Designing an antibody Fv against a YokE-like PH domain-containing protein

The target is a YokE-like PH domain-containing protein from Alkalihalobacillus trypoxylicola: MLPIVKQKCVEIRQEIHWTEKRIIESSFHIILDKKQLLIKDEKIPISKILDISYRIDQKQSSIGYLYLHTIHGVRTFHIREDPTYFIEIFKKIRSETEQYG

The starting Fv, numbered sequentially along each chain, is: VH: QVQLVQSGAEVKKPGESVKVSCKASGYIDRTLQIHWVRQAPGQGLEWMGWIYIYYGVPQYNEKFKGRVTITADKSTSTAYMELSSLRSEDTAVYYCARNGPALDYWGQGTTVTVSS VL: DIQMTQSPSSLSASVGDRVTITCKASQNINDQLAWYQQKPGKAPKLLISSAFILQSGVPSRFSGSGSGTDFTLTISSLQPEDFATYFCQQSFSGSLTFGQGTKVEIK

Computed backbone of the complex, before any changes:
């Protein structure tokens, strides 16, 4: 039985307060189960996901990248937390999905 | 570390086809994407499409009306772009570039000249 | 399709000047924007990804800002090697779209 797993992602935007620019960071989770990946309200079936990859700067507090490789293109997410367990579970789910079809 | 080497310049006549190759070397993994971007003389950059070399799954810019075919040979880590029914406005430098969403390494470019 | 509009089309500047180039998307692309530098006869070079993240080896005088539809590339103190054409590029949709370019020339 494969767990439901989450990966915390960050969003960065700038707000202009009079003459000043400020960086605002918020977060959300992408949620993976055996059927799909949920991105906020968007659902992507496992069958449409080819792979998940990442790059993390070795410096602490740096923003890393998570790449969702789909048949329709690449989705990019900013991450600060290690995604390797999330990716491991995806690979196990993908393997079971390919077995059945 | 990854290098992209493209095939040499081509001179073609209208109505012919051209096939440009892009060989990737260095560290290669299953997520390697190769994008094709062209630039007409004095013009900006125009994305043509991309392929996952390992998975062989391409995506195309609809503008090219099915004239473009992007393929890959994963055993040689090489992507190909074939543009058919050439017109004089297809004269351009054709680049391959790796990855997405940001294209972090680019090939040297292949000049294709279409003249009557 | 998402259209990317750069301003200005060209500018003249002196070494040491602060240069600002803008890029406007026809719809919200979050922070999915890249900036490239291209010198004559050369392939483009990636400077900035995700609107503000400086690529390794790119001098700190380059910075990017913005989100949503309005984005800016800034060169804080222009150097001789910075005279080039600059392109923005969106990656929010399944297709990539480039701005038309901004040529930075010596005054």
């Amino acid at each position: 039985m494969l767990p439901i797993v989450k990966q915390k992602c960050v969003e960065i935007r700038q707000e202009i307060h009079w003459t000043e620019k400020r960086i605002i960071e918020s977060s959300f989770h992408i949620i993976l189960d055996k059927k799909q990946l949920l991105i906020k309200d968007e659902k992507i079936p496992i069958s449409k996901i080819l792979d998940i990859s990442y790059r993390i700067d070795q410096k602490q507090s740096s923003i890393g990248y998570l790449y969702l490789h789909t048949i329709h293109g690449v989705r990019t997410f900013h991450i600060r937390e290690d995604p390797t367990y999330f990716i491991e579970i995806f690979k196990k789910i993908r393997s079971e999905t390919e077995q059945y079809g | 570390q990854v290098q992209l080497v493209q095939s040499g310049a081509e001179v073609k006549k209208p109505g012919e086809s051209v096939k440009v190759s892009c060989k990737a070397s260095g560290y290669i993994d299953r997520t390697l994407q190769i994008h094709w971007v062209r630039q007409a003389p004095g013009q900006g950059l125009e994305w043509m499409g991309w392929i996952y070399i390992y998975y062989g799954v391409p995506q195309y810019n609809e503008k090219f009306k099915g004239r473009v075919t992007i393929t890959a040979d994963k055993s040689t880590s090489t992507a190909y772009m074939e543009l058919s029914s050439l017109r004089s406005e297809d004269t351009a430098v054709y680049y391959c570039a790796r990855n997405g969403p940001a294209l972090d390494y680019w090939g040297q470019g292949t000049t294709v000249t279409v003249s009557s | 399709d998402i259209q990317m509009t750069q301003s200005p089309s060209s500018l003249s500047a002196s070494v040491g000047d602060r240069v600002t180039i803008t890029c406007k998307a026809s719809q919200n692309i979050n922070d999915q924007l890249a900036w490239y530098q291209q010198k004559p006869g050369k392939a483009p070079k990636l400077l900035i990804s995700s609107a503000f993240i400086l690529q390794s080896g790119v001098p700190s005088r380059f910075s990017g800002s913005g989100s949503g539809t309005d984005f800016t590339l800034t060169i804080s103190s222009l150097q001789p090697e910075d005279f080039a054409t600059y392109f923005c590029q969106q990656s929010f949709s399944g297709s990539l779209t480039f701005g038309q370019g901004t040529k930075v020339e010596i005054k």

All structures and binding effects described here are predicted by computation, and none has been measured in the lab.

Trial 1. The starting design, our first reference, has no dependable pose on the target, so no contacts can be assigned to heavy Asn99 in CDR-H3. The mutation Asn99Leu swaps its amide for a hydrophobic side chain. Predicted binding is reduced. The variant also lacks a clear pose, leaving no contacts to explain the drop, and the reference stays.

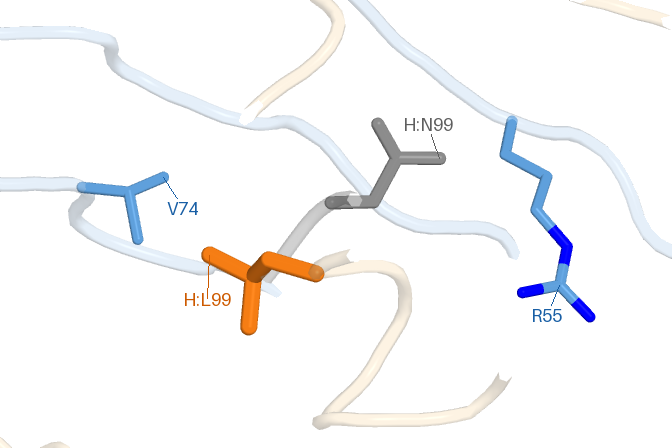
Heavy Asn99Leu near target Arg55 and Val74, with the old side chain in gray, the new one in orange and target residues in blue. Dashes in these pictures mark polar contacts in a single prediction; the description keeps to bonds found in a majority of the models.

Trial 2. Heavy Thr31Asn changes a CDR-H1 residue whose contacts are likewise unknown. This variant is expected to be a much stronger binder and becomes the reference. A defined pose emerges, with heavy Asn31 hydrogen bonding to target Asp51 and packing against both it and His69. The amide probably reaches the carboxylate in a way that threonine's shorter, branched side chain cannot.

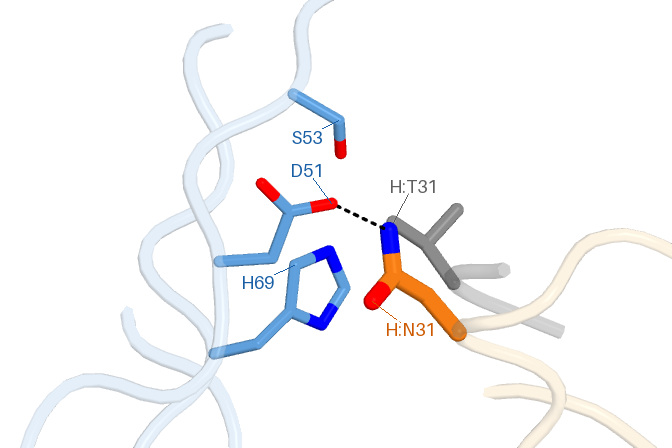
Heavy Thr31Asn with target Asp51, Ser53 and His69.

Trial 3. Light Phe52Asn/Ser56Arg alters two CDR-L2 residues: Phe52 rests on target Ile12, while Ser56 only grazes target Lys59. Predicted affinity is far lower, and the pair is discarded. The pose is no longer reliable. Losing a hydrophobic contact could be responsible, as could placing an arginine near a lysine, but the two effects cannot be separated.

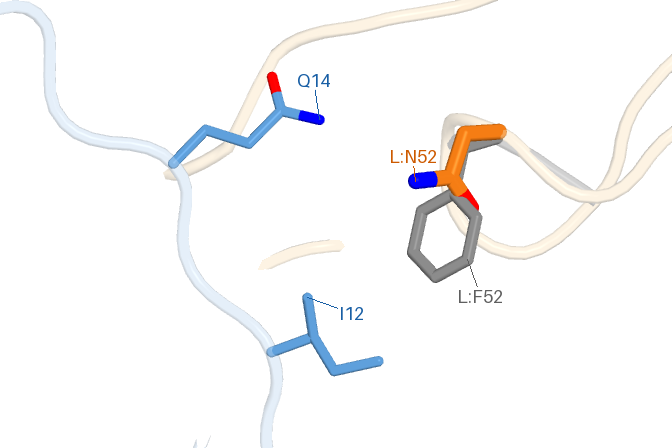
Light Phe52Asn, overlaid on the reference pose, with target Ile12 and Gln14.

Trial 4. Heavy Asn31Ser comes with light Gln32Lys in CDR-L1. The asparagine contacts target Asp51 and His69, and the glutamine brushes target Thr76. The variant scores far below the reference and has no convincing pose. Serine may, like threonine, be too short to replace the amide, although the added lysine could also contribute.

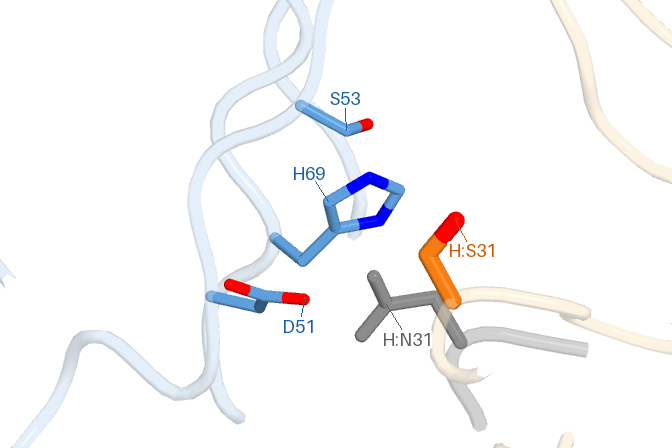
Heavy Asn31Ser with target Asp51, Ser53 and His69.

Trial 5. Heavy Tyr55Arg/Pro101Leu is combined with light Asp31Thr/Ile53Tyr. On the heavy chain, Tyr55 packs against target Leu50 and Pro101 skims target Val74 and Thr76. On the light chain, Asp31 hydrogen bonds to target His78 and Ile53 lies against target Tyr65. The set is predicted to impair binding severely and is dropped. With the pose lost and four contact sites changed, no single cause stands out.

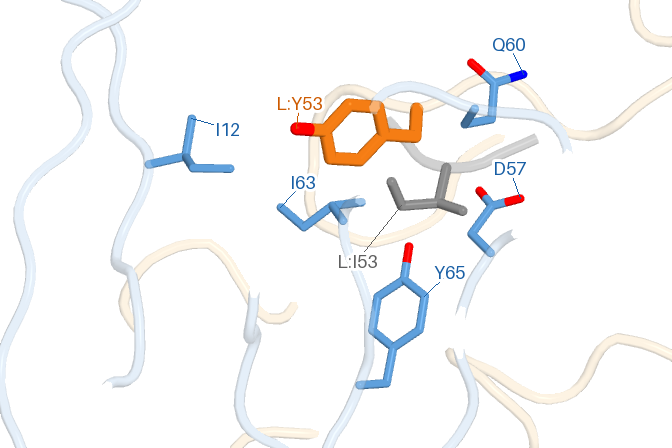
Light Ile53Tyr with target Ile12, Asp57, Gln60, Ile63 and Tyr65.

Trial 6. Heavy Tyr55Leu replaces the CDR-H2 ring that sits on target Leu50 with an aliphatic side chain. Predicted binding is sharply reduced, so the tyrosine stays. No trustworthy pose remains. Hydrophobicity alone seems insufficient here, and a flat ring or a polar group may be needed.

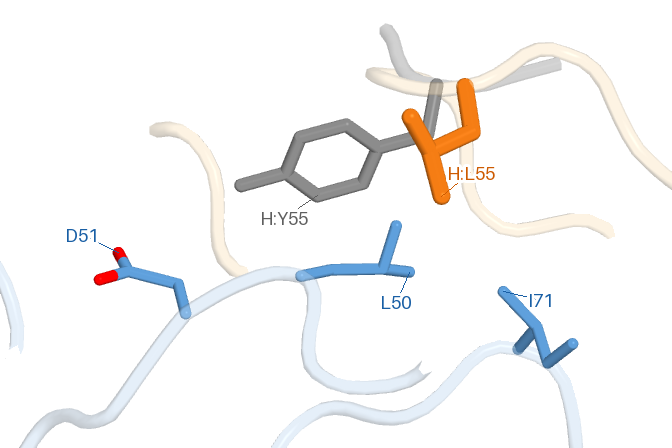
Heavy Tyr55Leu, overlaid on the reference pose, with target Leu50, Asp51 and Ile71.

Trial 7. Heavy Tyr55His is paired with light Ile53Phe, changing the residues that pack on target Leu50 and Tyr65, respectively. The pair is predicted to improve binding, and both mutations enter the reference. Heavy His55 keeps the contact with target Leu50, which heavy Val57 now shares. Light Phe53 lies against target Ile63 and His78, while light framework Ser65 and Ser67 meet target Gln14 and Arg13. A smaller ring at one site and a broader hydrophobic face at the other may seat the Fv better, though this trial cannot divide the credit.

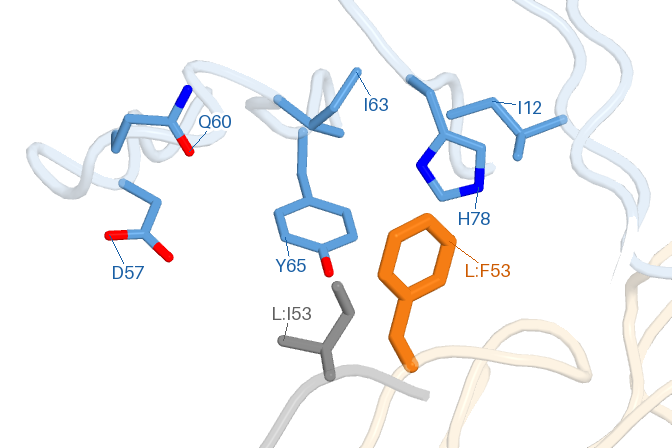
Light Ile53Phe with target Ile63, Tyr65 and His78 among the surrounding residues.

Trial 8. Heavy Gln33Asn shortens a CDR-H1 side chain that makes only glancing contact with target Gly73 and Val74. Predicted affinity is lower, and glutamine is retained. Heavy Asn33 gains a hydrogen bond to target His69, but its neighbors rearrange. Heavy Asn31 leaves target Asp51 for Tyr67, heavy Tyr52 takes over the bond to Asp51, and heavy Trp50 loses target His72. The new bonds apparently fail to make up for the displaced contacts.

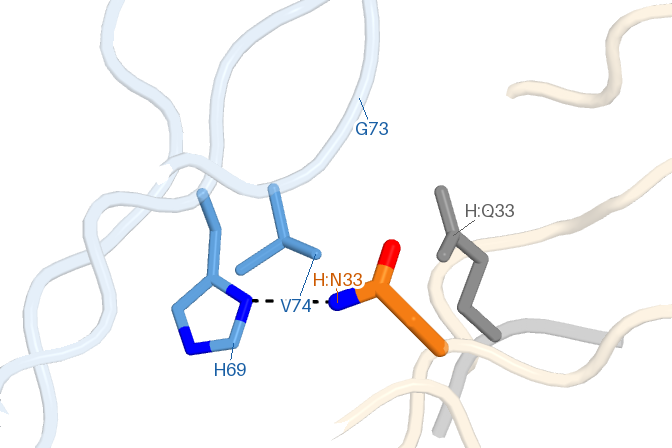
Heavy Gln33Asn with target His69, Gly73 and Val74.

Trial 9. Light Phe52Asp/Phe53Asp puts acids in place of two rings, the first packing on target Ile12 and Arg13, the second on target Ile63 and His78. The variant is expected to be a much weaker binder and is set aside. Light Asp53 forms a salt bridge with target Arg55 and a hydrogen bond to Tyr65, and heavy Gln59 picks up target His72. However, light Asp52 finds no lasting partner, and light Ser65 loses target Gln14. Charged groups are costly to strip of water, and these probably return less than the aromatic packing did.

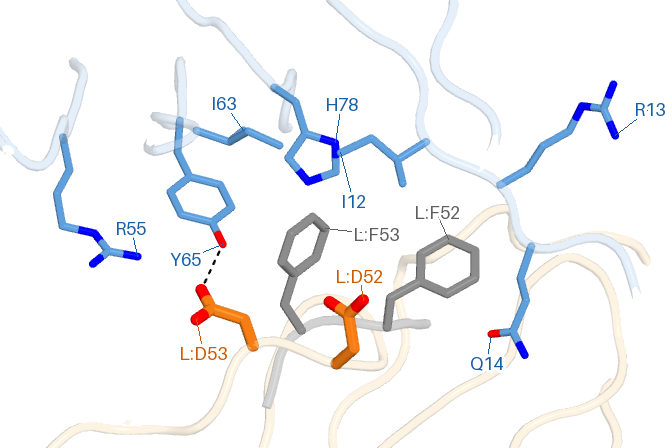
Light Phe52Asp/Phe53Asp with target Ile12, Arg13, Arg55, Ile63, Tyr65 and His78.

Trial 10. Heavy Arg30Tyr/Asn99Leu/Gly100Asp comes with light Asp31Asn. Heavy Arg30 and Asn99 have no consistent target contacts, heavy Gly100 grazes target Val74, and light Asp31 hydrogen bonds to target His78. Predicted binding is improved, and all four are carried forward. In CDR-H3, Leu99 now packs on target Val74, while Asp100 hydrogen bonds to target Tyr67 and Pro101 settles against that ring. Light Asn31 bonds to the backbone of target Ile12, and the backbone of light Gly64 bonds to target Gln14, replacing the light Ser65 contact. Heavy Tyr30 remains unengaged. Closer CDR-H3 contact is a plausible reason, but no mutation is isolated. Asn99Leu scored below the reference in trial 1, so its value may depend on an established pose or on its companions.

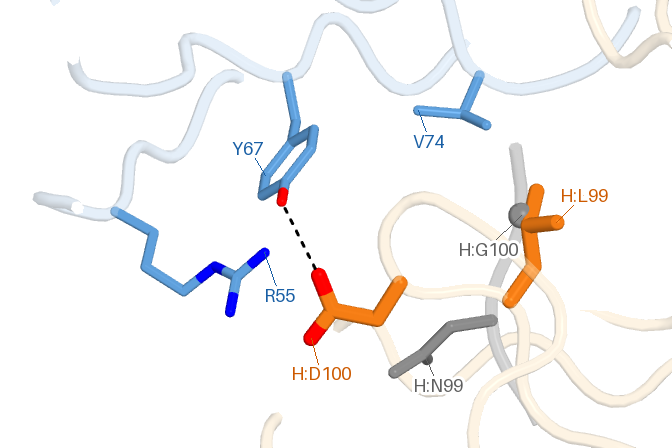
Heavy Asn99Leu/Gly100Asp, with the old binder overlaid on the new pose, near target Arg55, Tyr67 and Val74.

Trial 11. Heavy His55Tyr restores the original ring at the position facing target Leu50. Predicted affinity is much lower, so histidine stays. Tyrosine packs on the same leucine, and the contacts do not explain the gap. This single change does show that the predictions favor histidine in this background, perhaps for its smaller size.

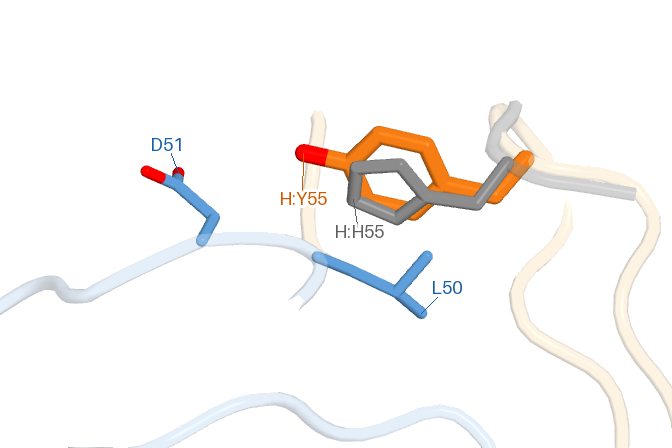
Heavy His55Tyr with target Leu50 and Asp51.

Trial 12. Light Ser93Thr adds a methyl group to a CDR-L3 residue with no regular target contact. Predicted binding is essentially unchanged, and the reference keeps serine. The threonine also stays clear of the target, which probably explains the tolerance. Heavy Asp100 gains some packing on target Tyr67, to no evident benefit.

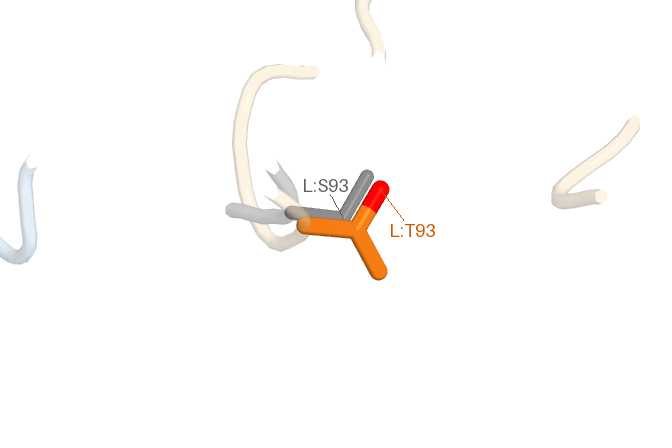
Light Ser93Thr, with no target residue close enough to be drawn.

Trial 13. Heavy Asn31Thr/Asp100Glu is combined with light Gln32Leu/Phe53Ile. Heavy Asn31 and Asp100 hydrogen bond to target Asp51 and Tyr67, respectively. Light Gln32 brushes target Thr76, and light Phe53 packs on target Gln60, Ile63 and His78. The variant scores far below the reference and is not kept. Its pose is uncertain. Undoing the mutation from trial 2 is a likely cause, though the other three may add to the loss.

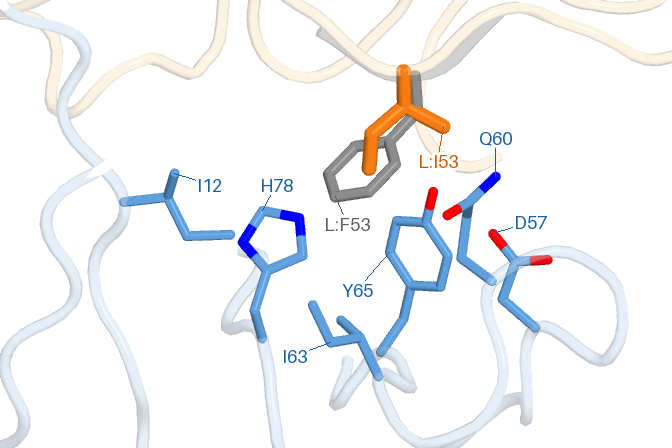
Light Phe53Ile, overlaid on the reference pose, with target Gln60, Ile63, Tyr65 and His78.

Trial 14. Heavy Tyr52Lys changes a CDR-H2 residue that packs on target Leu50 and His69 and also hydrogen bonds to that histidine. The mutation is predicted to impair binding greatly, so tyrosine remains. The variant has no well-defined pose. A flexible, charged lysine presumably cannot supply both the flat surface and the precisely placed hydroxyl.

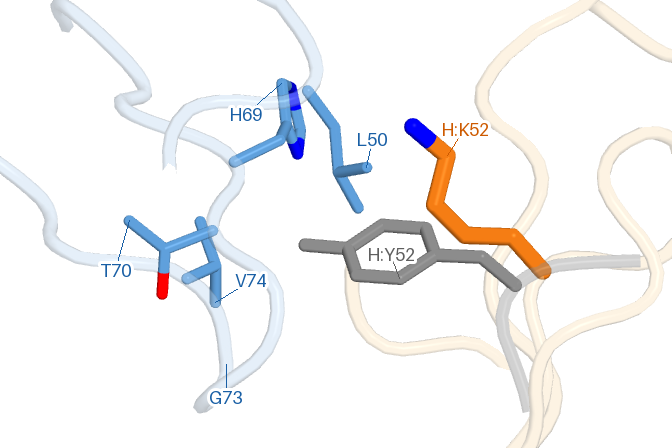
Heavy Tyr52Lys, overlaid on the reference pose, with target Leu50, His69, Thr70, Gly73 and Val74.

Trial 15. Heavy Asn31Thr/Asp100Glu, at the residues bonded to target Asp51 and Tyr67, now comes with light Ser91Asp/Gly94Ser. In CDR-L3, Ser91 skims target Val74 and Gly94 skims target His72 and Gly73. Predicted binding is greatly reduced, and the reference stands. Again no reliable pose is found. The heavy pair shared with trial 13 is the natural suspect, but an acid beside a valine could also be unfavorable.

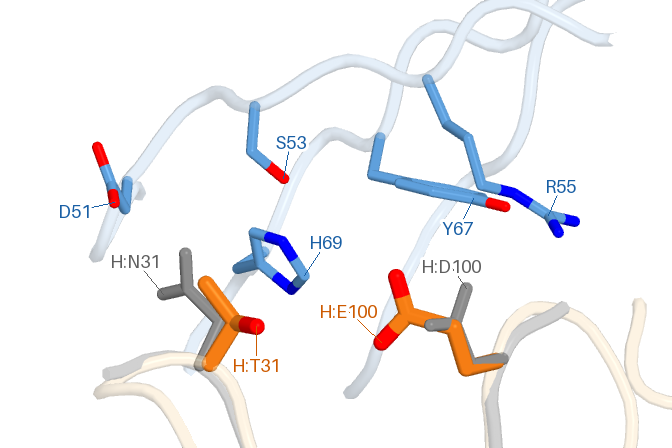
Heavy Asn31Thr/Asp100Glu, overlaid on the reference pose, with target Asp51, Ser53, Arg55, Tyr67 and His69.

The best design overall comes from trial 10 and carries heavy Arg30Tyr/Thr31Asn/Tyr55His/Asn99Leu/Gly100Asp and light Asp31Asn/Ile53Phe. It is expected to be a far stronger binder than the start, although confidence in its modelled interface is only moderate.

Its sequence is: VH: QVQLVQSGAEVKKPGESVKVSCKASGYIDYNLQIHWVRQAPGQGLEWMGWIYIYHGVPQYNEKFKGRVTITADKSTSTAYMELSSLRSEDTAVYYCARLDPALDYWGQGTTVTVSS VL: DIQMTQSPSSLSASVGDRVTITCKASQNINNQLAWYQQKPGKAPKLLISSAFFLQSGVPSRFSGSGSGTDFTLTISSLQPEDFATYFCQQSFSGSLTFGQGTKVEIK

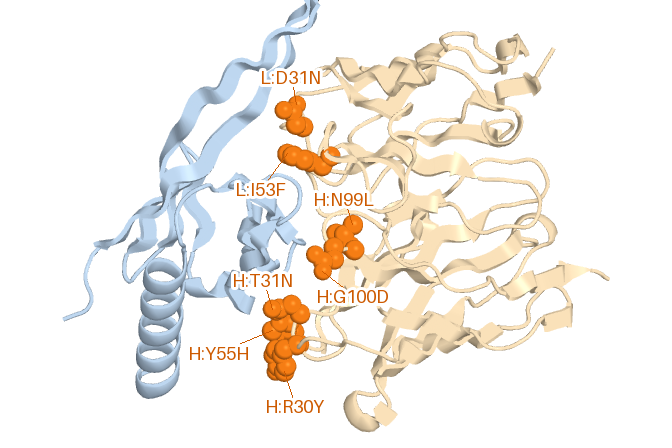
The whole final complex, with the target in pale blue, the binder in pale orange and side chains that differ from the start as orange spheres.

Against this target, the predictions most clearly favor an amide at heavy 31 to meet target Asp51 and His69, a tyrosine at heavy 52 against target Leu50 and His69, and a histidine at heavy 55 on target Leu50. Single mutations support each choice. Heavy Trp50 and Val57 extend this patch over target Ile71 and its neighbors.

With evidence only from combined mutations, they also favor a hydrophobic residue at heavy 99 for target Val74, and a short hydrogen bond acceptor at heavy 100 for target Tyr67, with heavy Pro101 against target Tyr65 and Tyr67. On the light chain they favor phenylalanines at 52 and 53, the first covering target Ile12 and Gln14, the second target Gln60, Ile63 and His78. Hydrogen bonds from light Asn31, Ser50 and Gly64 complete the modelled interface.

The predictions argue against replacing heavy Asn31 with a small hydroxyl residue, shortening heavy Gln33, putting lysine at heavy 52 or leucine at heavy 55, and trading the light chain's two contacting phenylalanines for acids. A new hydrogen bond or salt bridge does not ensure better predicted binding when it comes at the expense of existing contacts.